An antibody Fv against a cupin barrel protein

The starting design is an antibody Fv that finds no dependable placement on its target, a Cupin 2 conserved barrel domain protein from Betaproteobacteria. All structures and binding effects described here are computed predictions, not measurements.

Target sequence: MTLLKFFLIAFVLVLPQHGHADDSRKHYYTDIPGIEANVLIKTTTSWNGAKLPSYGEGQPEITIIRYRFAPGASIPMHMHPVINAGVLLQGELHIFTKTGEKISLKAGEPLVELFKEWHYGSNPGVEPVDLIVVYAGTVGTPLTIREK

Starting design: VH: EVQLQESGPSLVKPSQTLSLTCSVTGDSVAENVWSWIRKFPGNKLEYMGYIRVDGIAYYHPSLKSRISITRDTSKNQHYLQLSSVTTEDTATYYCANLANGYWGEGTLVTVSA VL: DIVLTQSPATLSVTPGDSVSLSCRASQSVYSKLHWYQQKSHESPRLLIKYADTLFSGIPSRFSGSGSGTDFTLSINSVETEDFGMYFCQQTSSDPLTFGGGTKLEIK

Modelled complex:
């Protein structure tokens, strides 16, 4: 009576685990000659380990900004009411939360930025910071709120 | 490796200013955020405030009129001052780096006439 | 201010028991809830960051769960060194606040 169900369970455990690799490669086109893909980050958390929110309701509004910060420049205390992530193209960027959690980014490194959590940053190095940030927002929601 | 140690008087009279020092070894006061927390009789913890890497301080709103948090990066120390104390300020005072889980040993301050 | 309510106030157990400690927030703190242990005459010790992330050097018998307003710290097979106070703390909203604590004591 239960033998067929045990076979189905065992069969599923053997087959689905190996099939997932092929599906992942097709998502990135790495099954096609001449295409390379390197996942820089895949996460459900911001860089400090806090969980990201569910995607909100409302009309999506995507904003992509390229920032340049001179050596020694500082970003004042602020927070983002929208999910945002970026990649540092040049320089070194330090970001701190109010409790002192810190991330130090170097060129080529991705960032999944804090959501609704106060933070500030600086360019501690001698080169300009060159940073691309993507904001996945909603029409009418500001990208950044500064601390008064 | 990283050590925080509170120092200051253990007895303060009402209406005086409570002054505490946090001495830090094994890490840089200039490069980190430092907090003050106190524990009242009865095990109630209160977050008092902190000082940022850039030297700007934040204070709990209930204390804002009488608290000051400062630092001296050349001595690798940070400080708490609490003015106009009352017996309700009797507590064990801790300095901490919350991000990395570093806490001082705590110092009991008794406010009594 | 966000109020964190911990229950029970006291939990008496025998070493080897498994226990759960509750922390309820007065409003959502998302996942920005942390757990501390404080033994007698010691400083607080960080156990769990962001609801469920075990801090470096903390034994795997400790675990955390929850999000929003309801959070749990679990200890699988309590050891004699685990007796003491346990506090939750939120970092979602200023001012940062702590719970009232749960005392874990030997029965």
């Amino acid at each position: 009576m239960t033998l067929l169900k045990f076979f189905l369970i065992a069969f599923v455990l053997v087959l689905p685990q190996h099939g997932h690799a092929d599906d992942s490669r097709k998502h990135y086109y790495t099954d096609i000659p001449g295409i390379e893909a390197n996942v820089l980050i895949k996460t459900t958390t911001s860089w400090n380990g806090a969980k990201l929110p569910s995607y909100g309701e409302g009309q999506p509004e995507i904003t992509i900004i390229r920032y340049r910060f001179a050596p020694g420049a500082s970003i004042p205390m602020h927070m983002h009411p929208v999910i945002n992530a970026g990649v540092l193209l040049q320089g070194e960027l330090h970001i701190f939360t109010k409790t002192g959690e810190k991330i130090s980014l170097k060129a080529g490194e991705p960032l999944v930025e804090l959501f609704k959590e106060w933070h500030y940053g600086s360019n501690p190095g001698v080169e300009p910071v060159d940073l691309i940030v993507v904001y996945a927002g909603t029409v009418g929601t500001p990208l950044t709120i500064r601390e008064k | 490796e990283v050590q925080l140690q509170e120092s200051g008087p253990s007895l303060v009279k009402p209406s005086q200013t409570l002054s505490l020092t946090c001495s830090v070894t094994g890490d840089s006061v200039a490069e980190n955020v430092w907090s003050w927390i106190r524990k009242f009789p009865g095990n109630k913890l209160e977050y008092m405030g902190y000082i940022r890497v850039d030297g700007i301080a934040y204070y709990h709103p209930s204390l804002k009129s009488r608290i000051s948090i400062t630092r001296d990066t050349s001595k690798n120390q940070h400080y708490l001052q609490l003015s106009s104390v009352t017996t309700e300020d009797t507590a064990t005072y801790y300095c901490a780096n919350l991000a990395n889980g570093y806490w001082g040993e705590g110092t009991l301050v008794t406010v009594s006439a | 201010d966000i109020v964190l309510t911990q229950s029970p106030a006291t939990l008496s157990v025998t070493p080897g028991d498994s226990v759960s400690l509750s922390c309820r927030a007065s409003q959502s703190v998302y996942s920005k809830l942390h757990w501390y242990q404080q033994k007698s005459h010691e400083s607080p010790r960080l156990l769990i960051k962001y609801a469920d992330t075990l801090f470096s050097g903390i034994p795997s018998r400790f675990s955390g769960s929850g999000s929003g307003t309801d959070f749990t710290l679990s200890i699988n097979s309590v050891e004699t060194e685990d007796f003491g106070m346990y506090f939750c703390q939120q970092t979602s909203s200023d001012p940062l606040t702590f719970g009232g604590g749960t005392k874990l004591e030997i029965k």

Binder residues carry H: or L: for the heavy or light chain, and target residues have no prefix. Numbering runs sequentially along each chain. Each step edits the current lead, initially the starting design, and is judged against it.

L:D52Y, in CDR-L2, is a probable wash for predicted binding. Trading an acid for an aromatic ring leaves the placement uncertain, so there are no reliable contacts to compare. The edit is not kept.

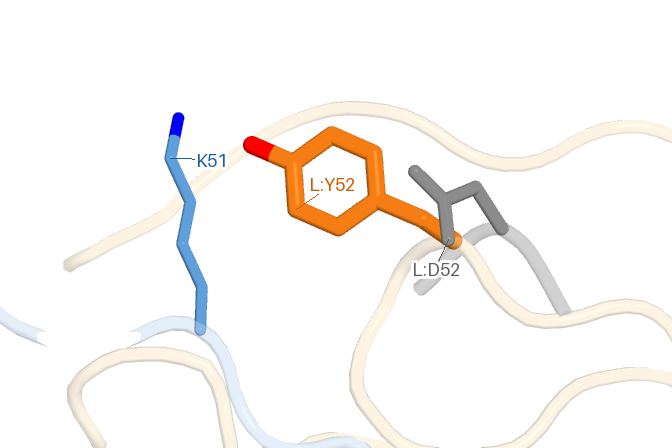
L:D52Y beside target K51, with the old side chain gray, the new one orange and the target blue. Here and below, any dashes link polar atoms that lie close in one sampled model; the text goes by what most predictions agree on, which may be fewer bonds.

When L:K32H is introduced into CDR-L1, predicted binding improves. The Fv now has a defined pose, with the histidine hydrogen-bonding to the backbone of F115 and K116 and resting against E117. A compact, largely neutral ring may suit this loop better than a long, charged lysine. This design becomes the current lead.

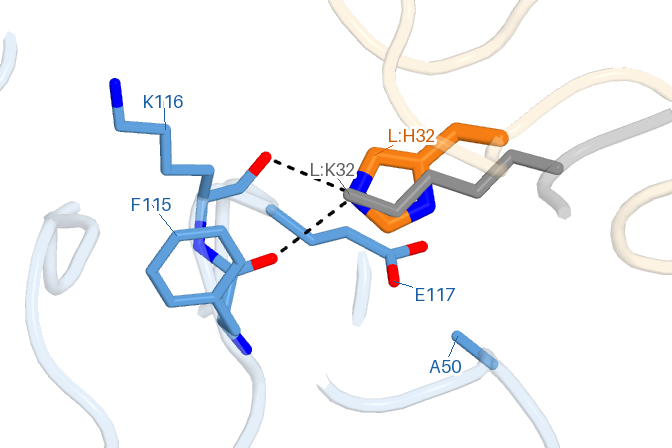
L:K32H with target A50, F115, K116 and E117.

L:Y50F in CDR-L2, with L:S92P and L:D94R in CDR-L3, signals a possible large loss of predicted affinity. The pose becomes uncertain again. Phenylalanine lacks the hydroxyl of L:Y50, which hydrogen-bonds to N48, E101 and E117. Arginine puts a positive charge where L:D94 pairs with K98, and proline constrains a position that grazes K116 and W118. Any of these could be responsible, and all are dropped.

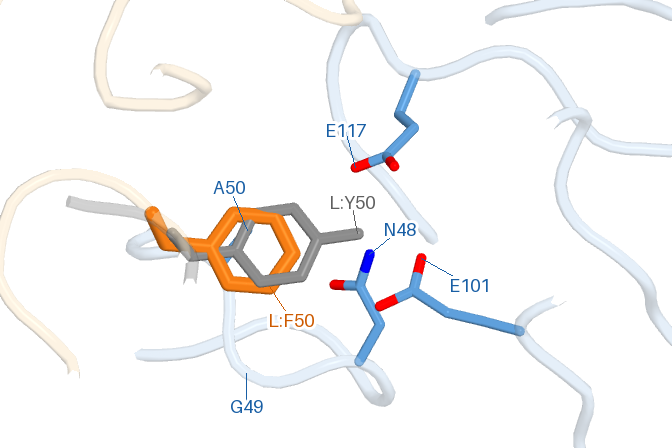
L:Y50F with target N48, G49, A50, E101 and E117.

H:V53P in CDR-H2, with L:T91I and L:D94Y in CDR-L3, is a probable improvement in modelled binding. Proline keeps valine's contact with F96 but loses a backbone hydrogen bond to Y120. Isoleucine reaches E117 as well as T99. Tyrosine gives up the K98 salt bridge to lie against K98 and W118. Broader nonpolar contact may explain the gain, and all three edits are carried forward.

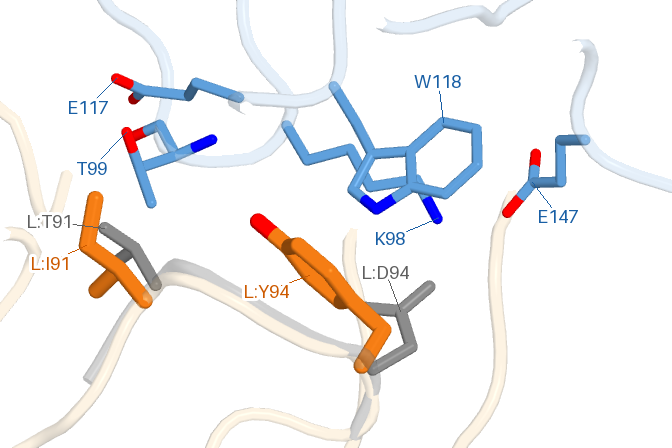
L:D94Y and L:T91I with target K98, T99, E117, W118 and E147.

When H:A99T in CDR-H3 and L:Y30R in CDR-L1 enter the current lead, computed binding declines. Alanine fits against T99, G100 and E101 and shares a backbone hydrogen bond with T99, whereas threonine only bonds to the G100 backbone. Arginine bonds to the F115 and K116 backbone but brings positive charge near a lysine. The salt bridge from framework residue L:K49 to E101 also disappears. Neither edit stays.

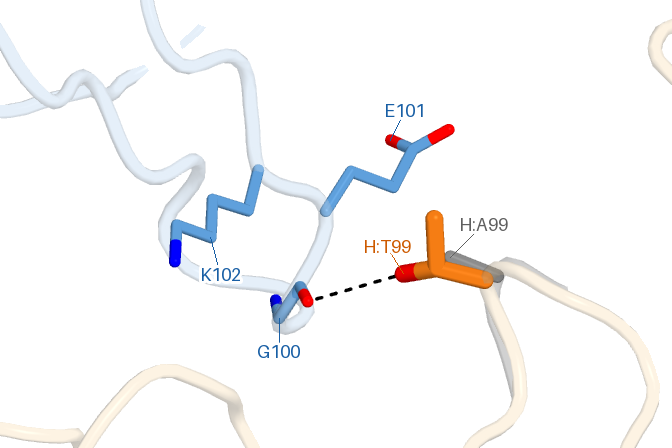
H:A99T with target G100, E101 and K102, the old binder laid onto the new pose.

L:T53K in CDR-L2, with the reversion L:Y94D, signals a possible gain in predicted affinity. Lysine reaches G49, where threonine has no lasting contact. Aspartate restores the K98 salt bridge and still touches W118, despite the like charge of nearby E147. The pair is kept, though the gain may belong to either edit.

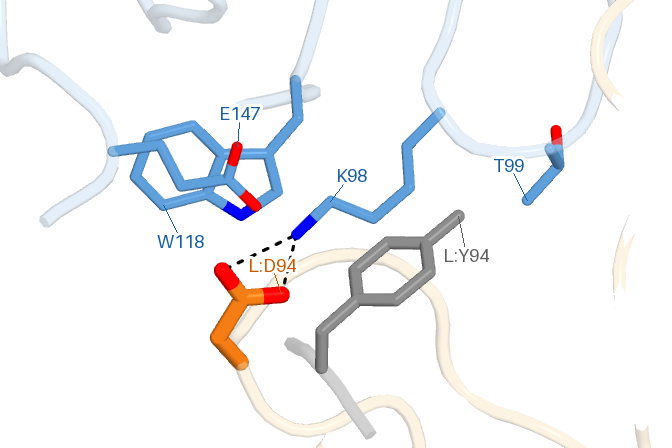
L:Y94D with target K98, T99, W118 and E147.

L:Y30E with L:D52Y is a probable improvement in computed binding. Glutamate retains tyrosine's contacts with F115 and K116 and adds a salt bridge to K116. L:Y52 exchanges a salt bridge with K51 for packing against that residue and a hydrogen bond to the G49 backbone. This edit did nothing evident earlier, but it may need a settled pose to matter. Both join the current lead.

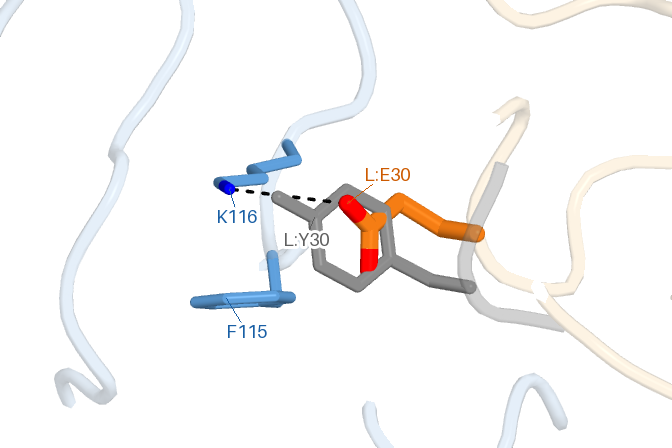
L:Y30E with target F115 and K116.

When H:V33Y in CDR-H1 and L:Y52Q are introduced, predicted binding falls sharply. Glutamine preserves the contacts with G49 and K51. The new tyrosine extends beyond valine's partners, F96 and G100, to T97, K98, T99 and Y120. However, H:E31 loses its backbone hydrogen bond to K102, and H:L98 its packing against T99. The ring may displace its neighbours, though its effect is not isolated. Both edits are discarded.

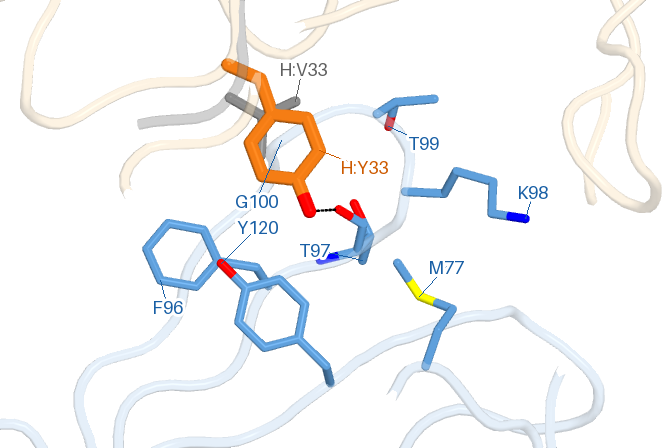
H:V33Y with target M77, F96, T97, K98, T99, G100 and Y120.

The reversions L:E30Y, L:Y52D and L:I91T signal a possible loss of predicted affinity. The K51 salt bridge returns, but the K116 salt bridge, the bond to G49 and isoleucine's contact with E117 all go. This supports the lead's three residues as a group, and they remain.

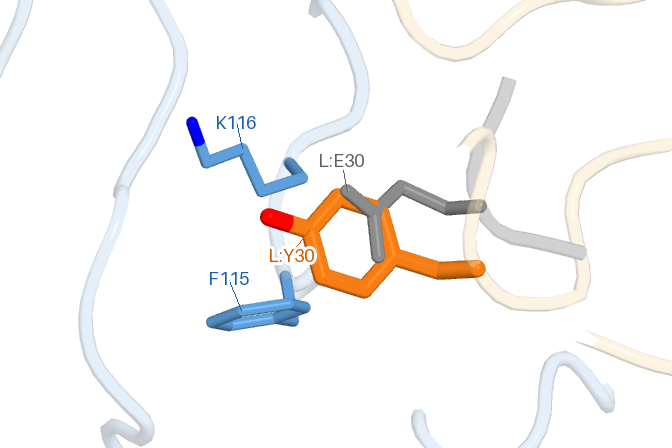
L:E30Y with target F115 and K116.

L:S93D, L:D94Y and L:P95V, all in CDR-L3, are a probable improvement in modelled binding. L:D93 only brushes W118, and position L:95 makes no lasting contact as proline or valine. Tyrosine replaces the K98 salt bridge with a backbone hydrogen bond, lies against K98, W118 and E147, and hydrogen-bonds to E147. An acidic neighbour thus becomes a partner, perhaps helped by a reshaped loop. All three are carried forward.

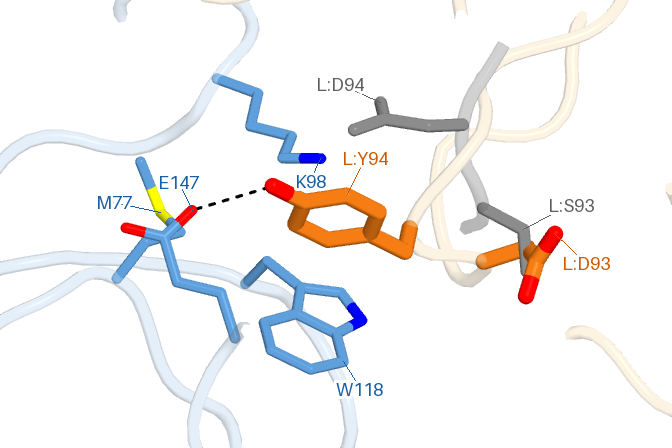
L:D94Y and L:S93D with target M77, K98, W118 and E147.

When H:L98N in CDR-H3 and L:I91Q are introduced, computed binding declines. Glutamine adds hydrogen bonds to T99 and E117 but no longer packs against E117. Asparagine still touches T99 but loses leucine's backbone bond to it. Burying polar amides has a cost that the new bonds may not repay. The current lead stands.

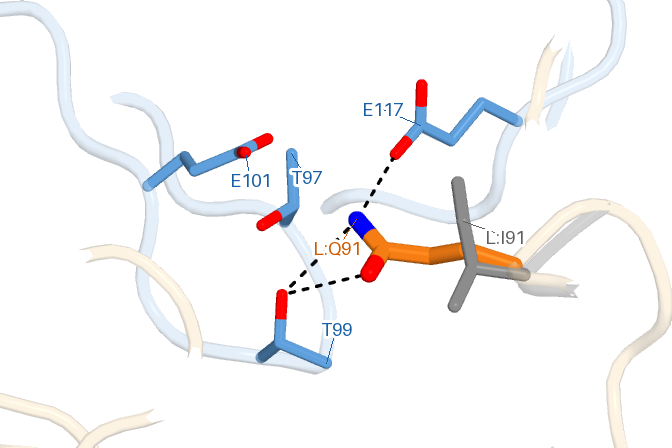
L:I91Q with target T97, T99, E101 and E117.

L:H32Y alone signals a possible large loss of predicted affinity. Tyrosine touches A50, F115, K116 and E117, but of histidine's backbone partners it keeps only F115. Contacts from L:E30 to F115 and from L:I91 to E117 vanish, as does the H:L98 backbone bond to T99. The larger ring seems to disturb the surrounding fit, so histidine stays.

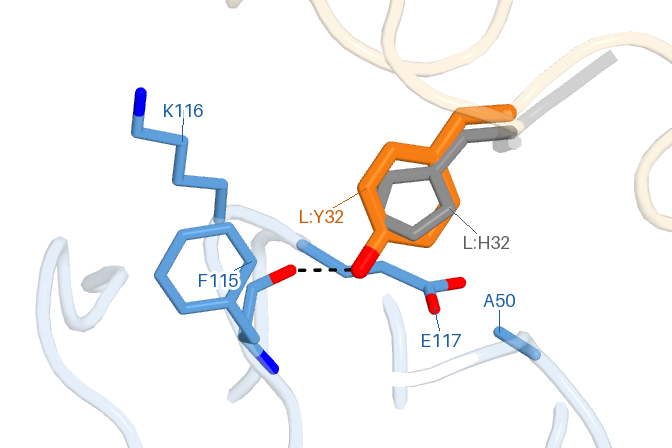
L:H32Y with target A50, F115, K116 and E117.

L:I91W with L:Y94F is a probable severe impairment of modelled binding. Tryptophan keeps isoleucine's partners and hydrogen-bonds to E117, while L:Y50 loses its hold on that residue and on E101, which suggests crowding. Phenylalanine cannot make tyrosine's hydrogen bond to E147 and no longer lies against K98 and W118. Both edits are dropped.

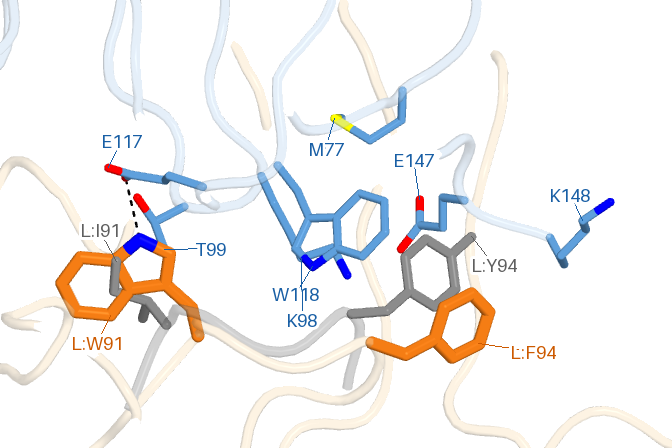
L:Y94F and L:I91W with target M77, K98, T99, E117, W118, E147 and K148.

When H:R52Y is introduced into CDR-H2, predicted binding declines. Arginine rests against Y120, and tyrosine adds contacts with M77 and F96 and a bond to the T97 backbone. Only the contact between L:I91 and E117 is lost, so the contacts do not readily explain the result. Arginine is retained.

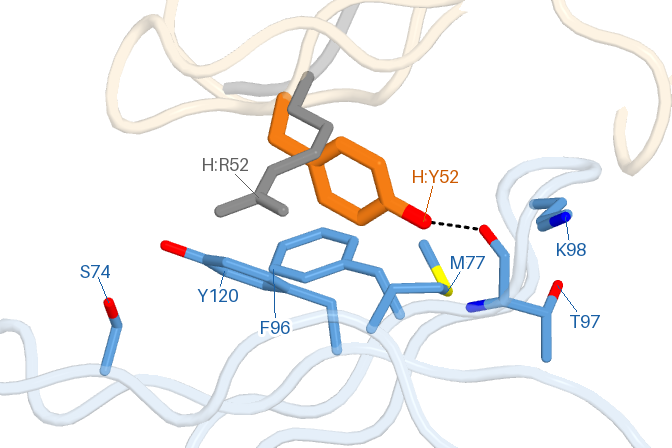
H:R52Y with target S74, M77, F96, T97, K98 and Y120.

H:Y50E, also in CDR-H2, signals possibly no change in predicted affinity. Glutamate touches K98 as tyrosine does and adds a salt bridge, while H:E31 loses its backbone bond to K102. The effects may cancel, and the current lead is unchanged.

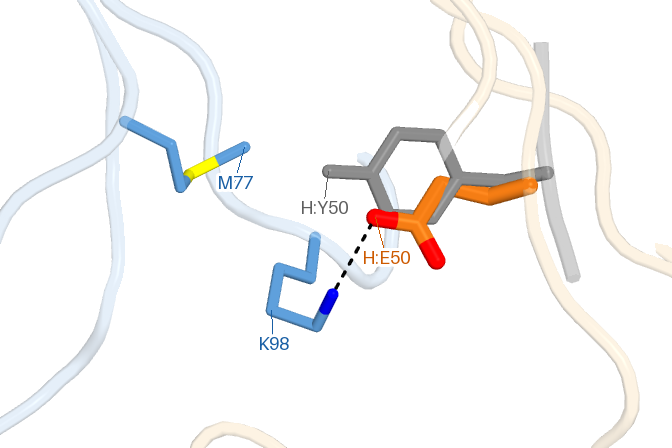
H:Y50E with target M77 and K98.

H:D54H in CDR-H2, with H:A99T, is a probable severe impairment of computed binding. Histidine loses aspartate's slight contact with S74 and Y120. Threonine bonds to the T99 and E101 backbone, but H:V33 and H:P53 both leave F96, and the bond to K102 goes. A branched residue at H:99 may shift the heavy chain, though it is never tested alone. Neither edit is kept.

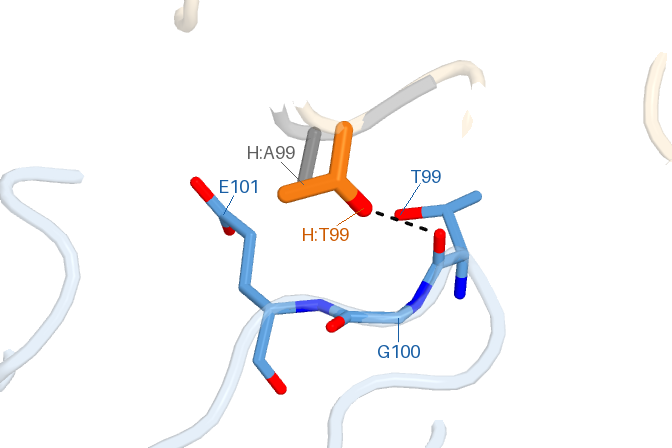
H:A99T with target T99, G100 and E101.

The best design overall is the current lead, which carries H:V53P, L:Y30E, L:K32H, L:D52Y, L:T53K, L:T91I, L:S93D, L:D94Y and L:P95V. It is predicted to bind far better than the start, through a confidently modelled interface.

Final design: VH: EVQLQESGPSLVKPSQTLSLTCSVTGDSVAENVWSWIRKFPGNKLEYMGYIRPDGIAYYHPSLKSRISITRDTSKNQHYLQLSSVTTEDTATYYCANLANGYWGEGTLVTVSA VL: DIVLTQSPATLSVTPGDSVSLSCRASQSVESHLHWYQQKSHESPRLLIKYAYKLFSGIPSRFSGSGSGTDFTLSINSVETEDFGMYFCQQISDYVLTFGGGTKLEIK

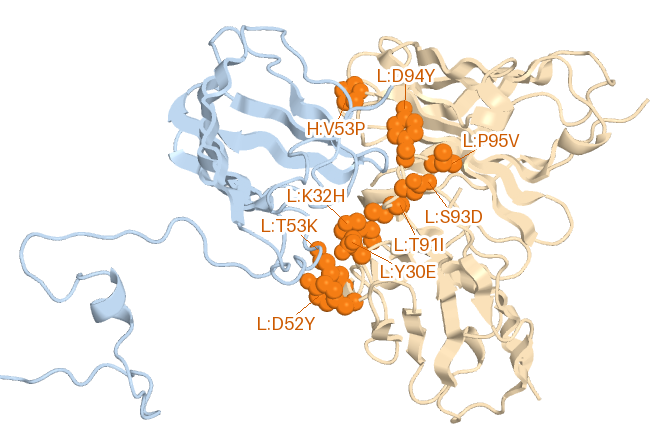
The final complex, with the target pale blue, the binder pale orange and side chains that differ from the start as orange spheres.

The predictions favor a binder that grips three neighbouring stretches of this target. Along F96 to K102, they favor modest nonpolar side chains: H:V33 and H:P53 against F96, H:L98 and H:A99 pairing with the T99 backbone, and L:I91 between T99 and E117. On the F115 to W118 loop, histidine at L:32 has the clearest support, with an acid at L:30 facing K116. At N48 to K51, the favored set is L:Y50, L:Y52 and L:K53, with L:Y50 also bonding to E117 and L:K49 pairing with E101.

Around K98, improved designs carry either tyrosine or aspartate at L:94, with tyrosine in the best, and H:50 accepts tyrosine or glutamate. The predictions argue against tyrosine at L:32 or H:52. Less certainly, because these edits come in groups, they disfavor added bulk at H:33, H:99 or L:91, amides at H:98 and L:91, arginine facing K98 or K116, and removal of the hydroxyls of L:Y50 and L:Y94. Above all, they favor new contacts that leave the neighbouring ones intact.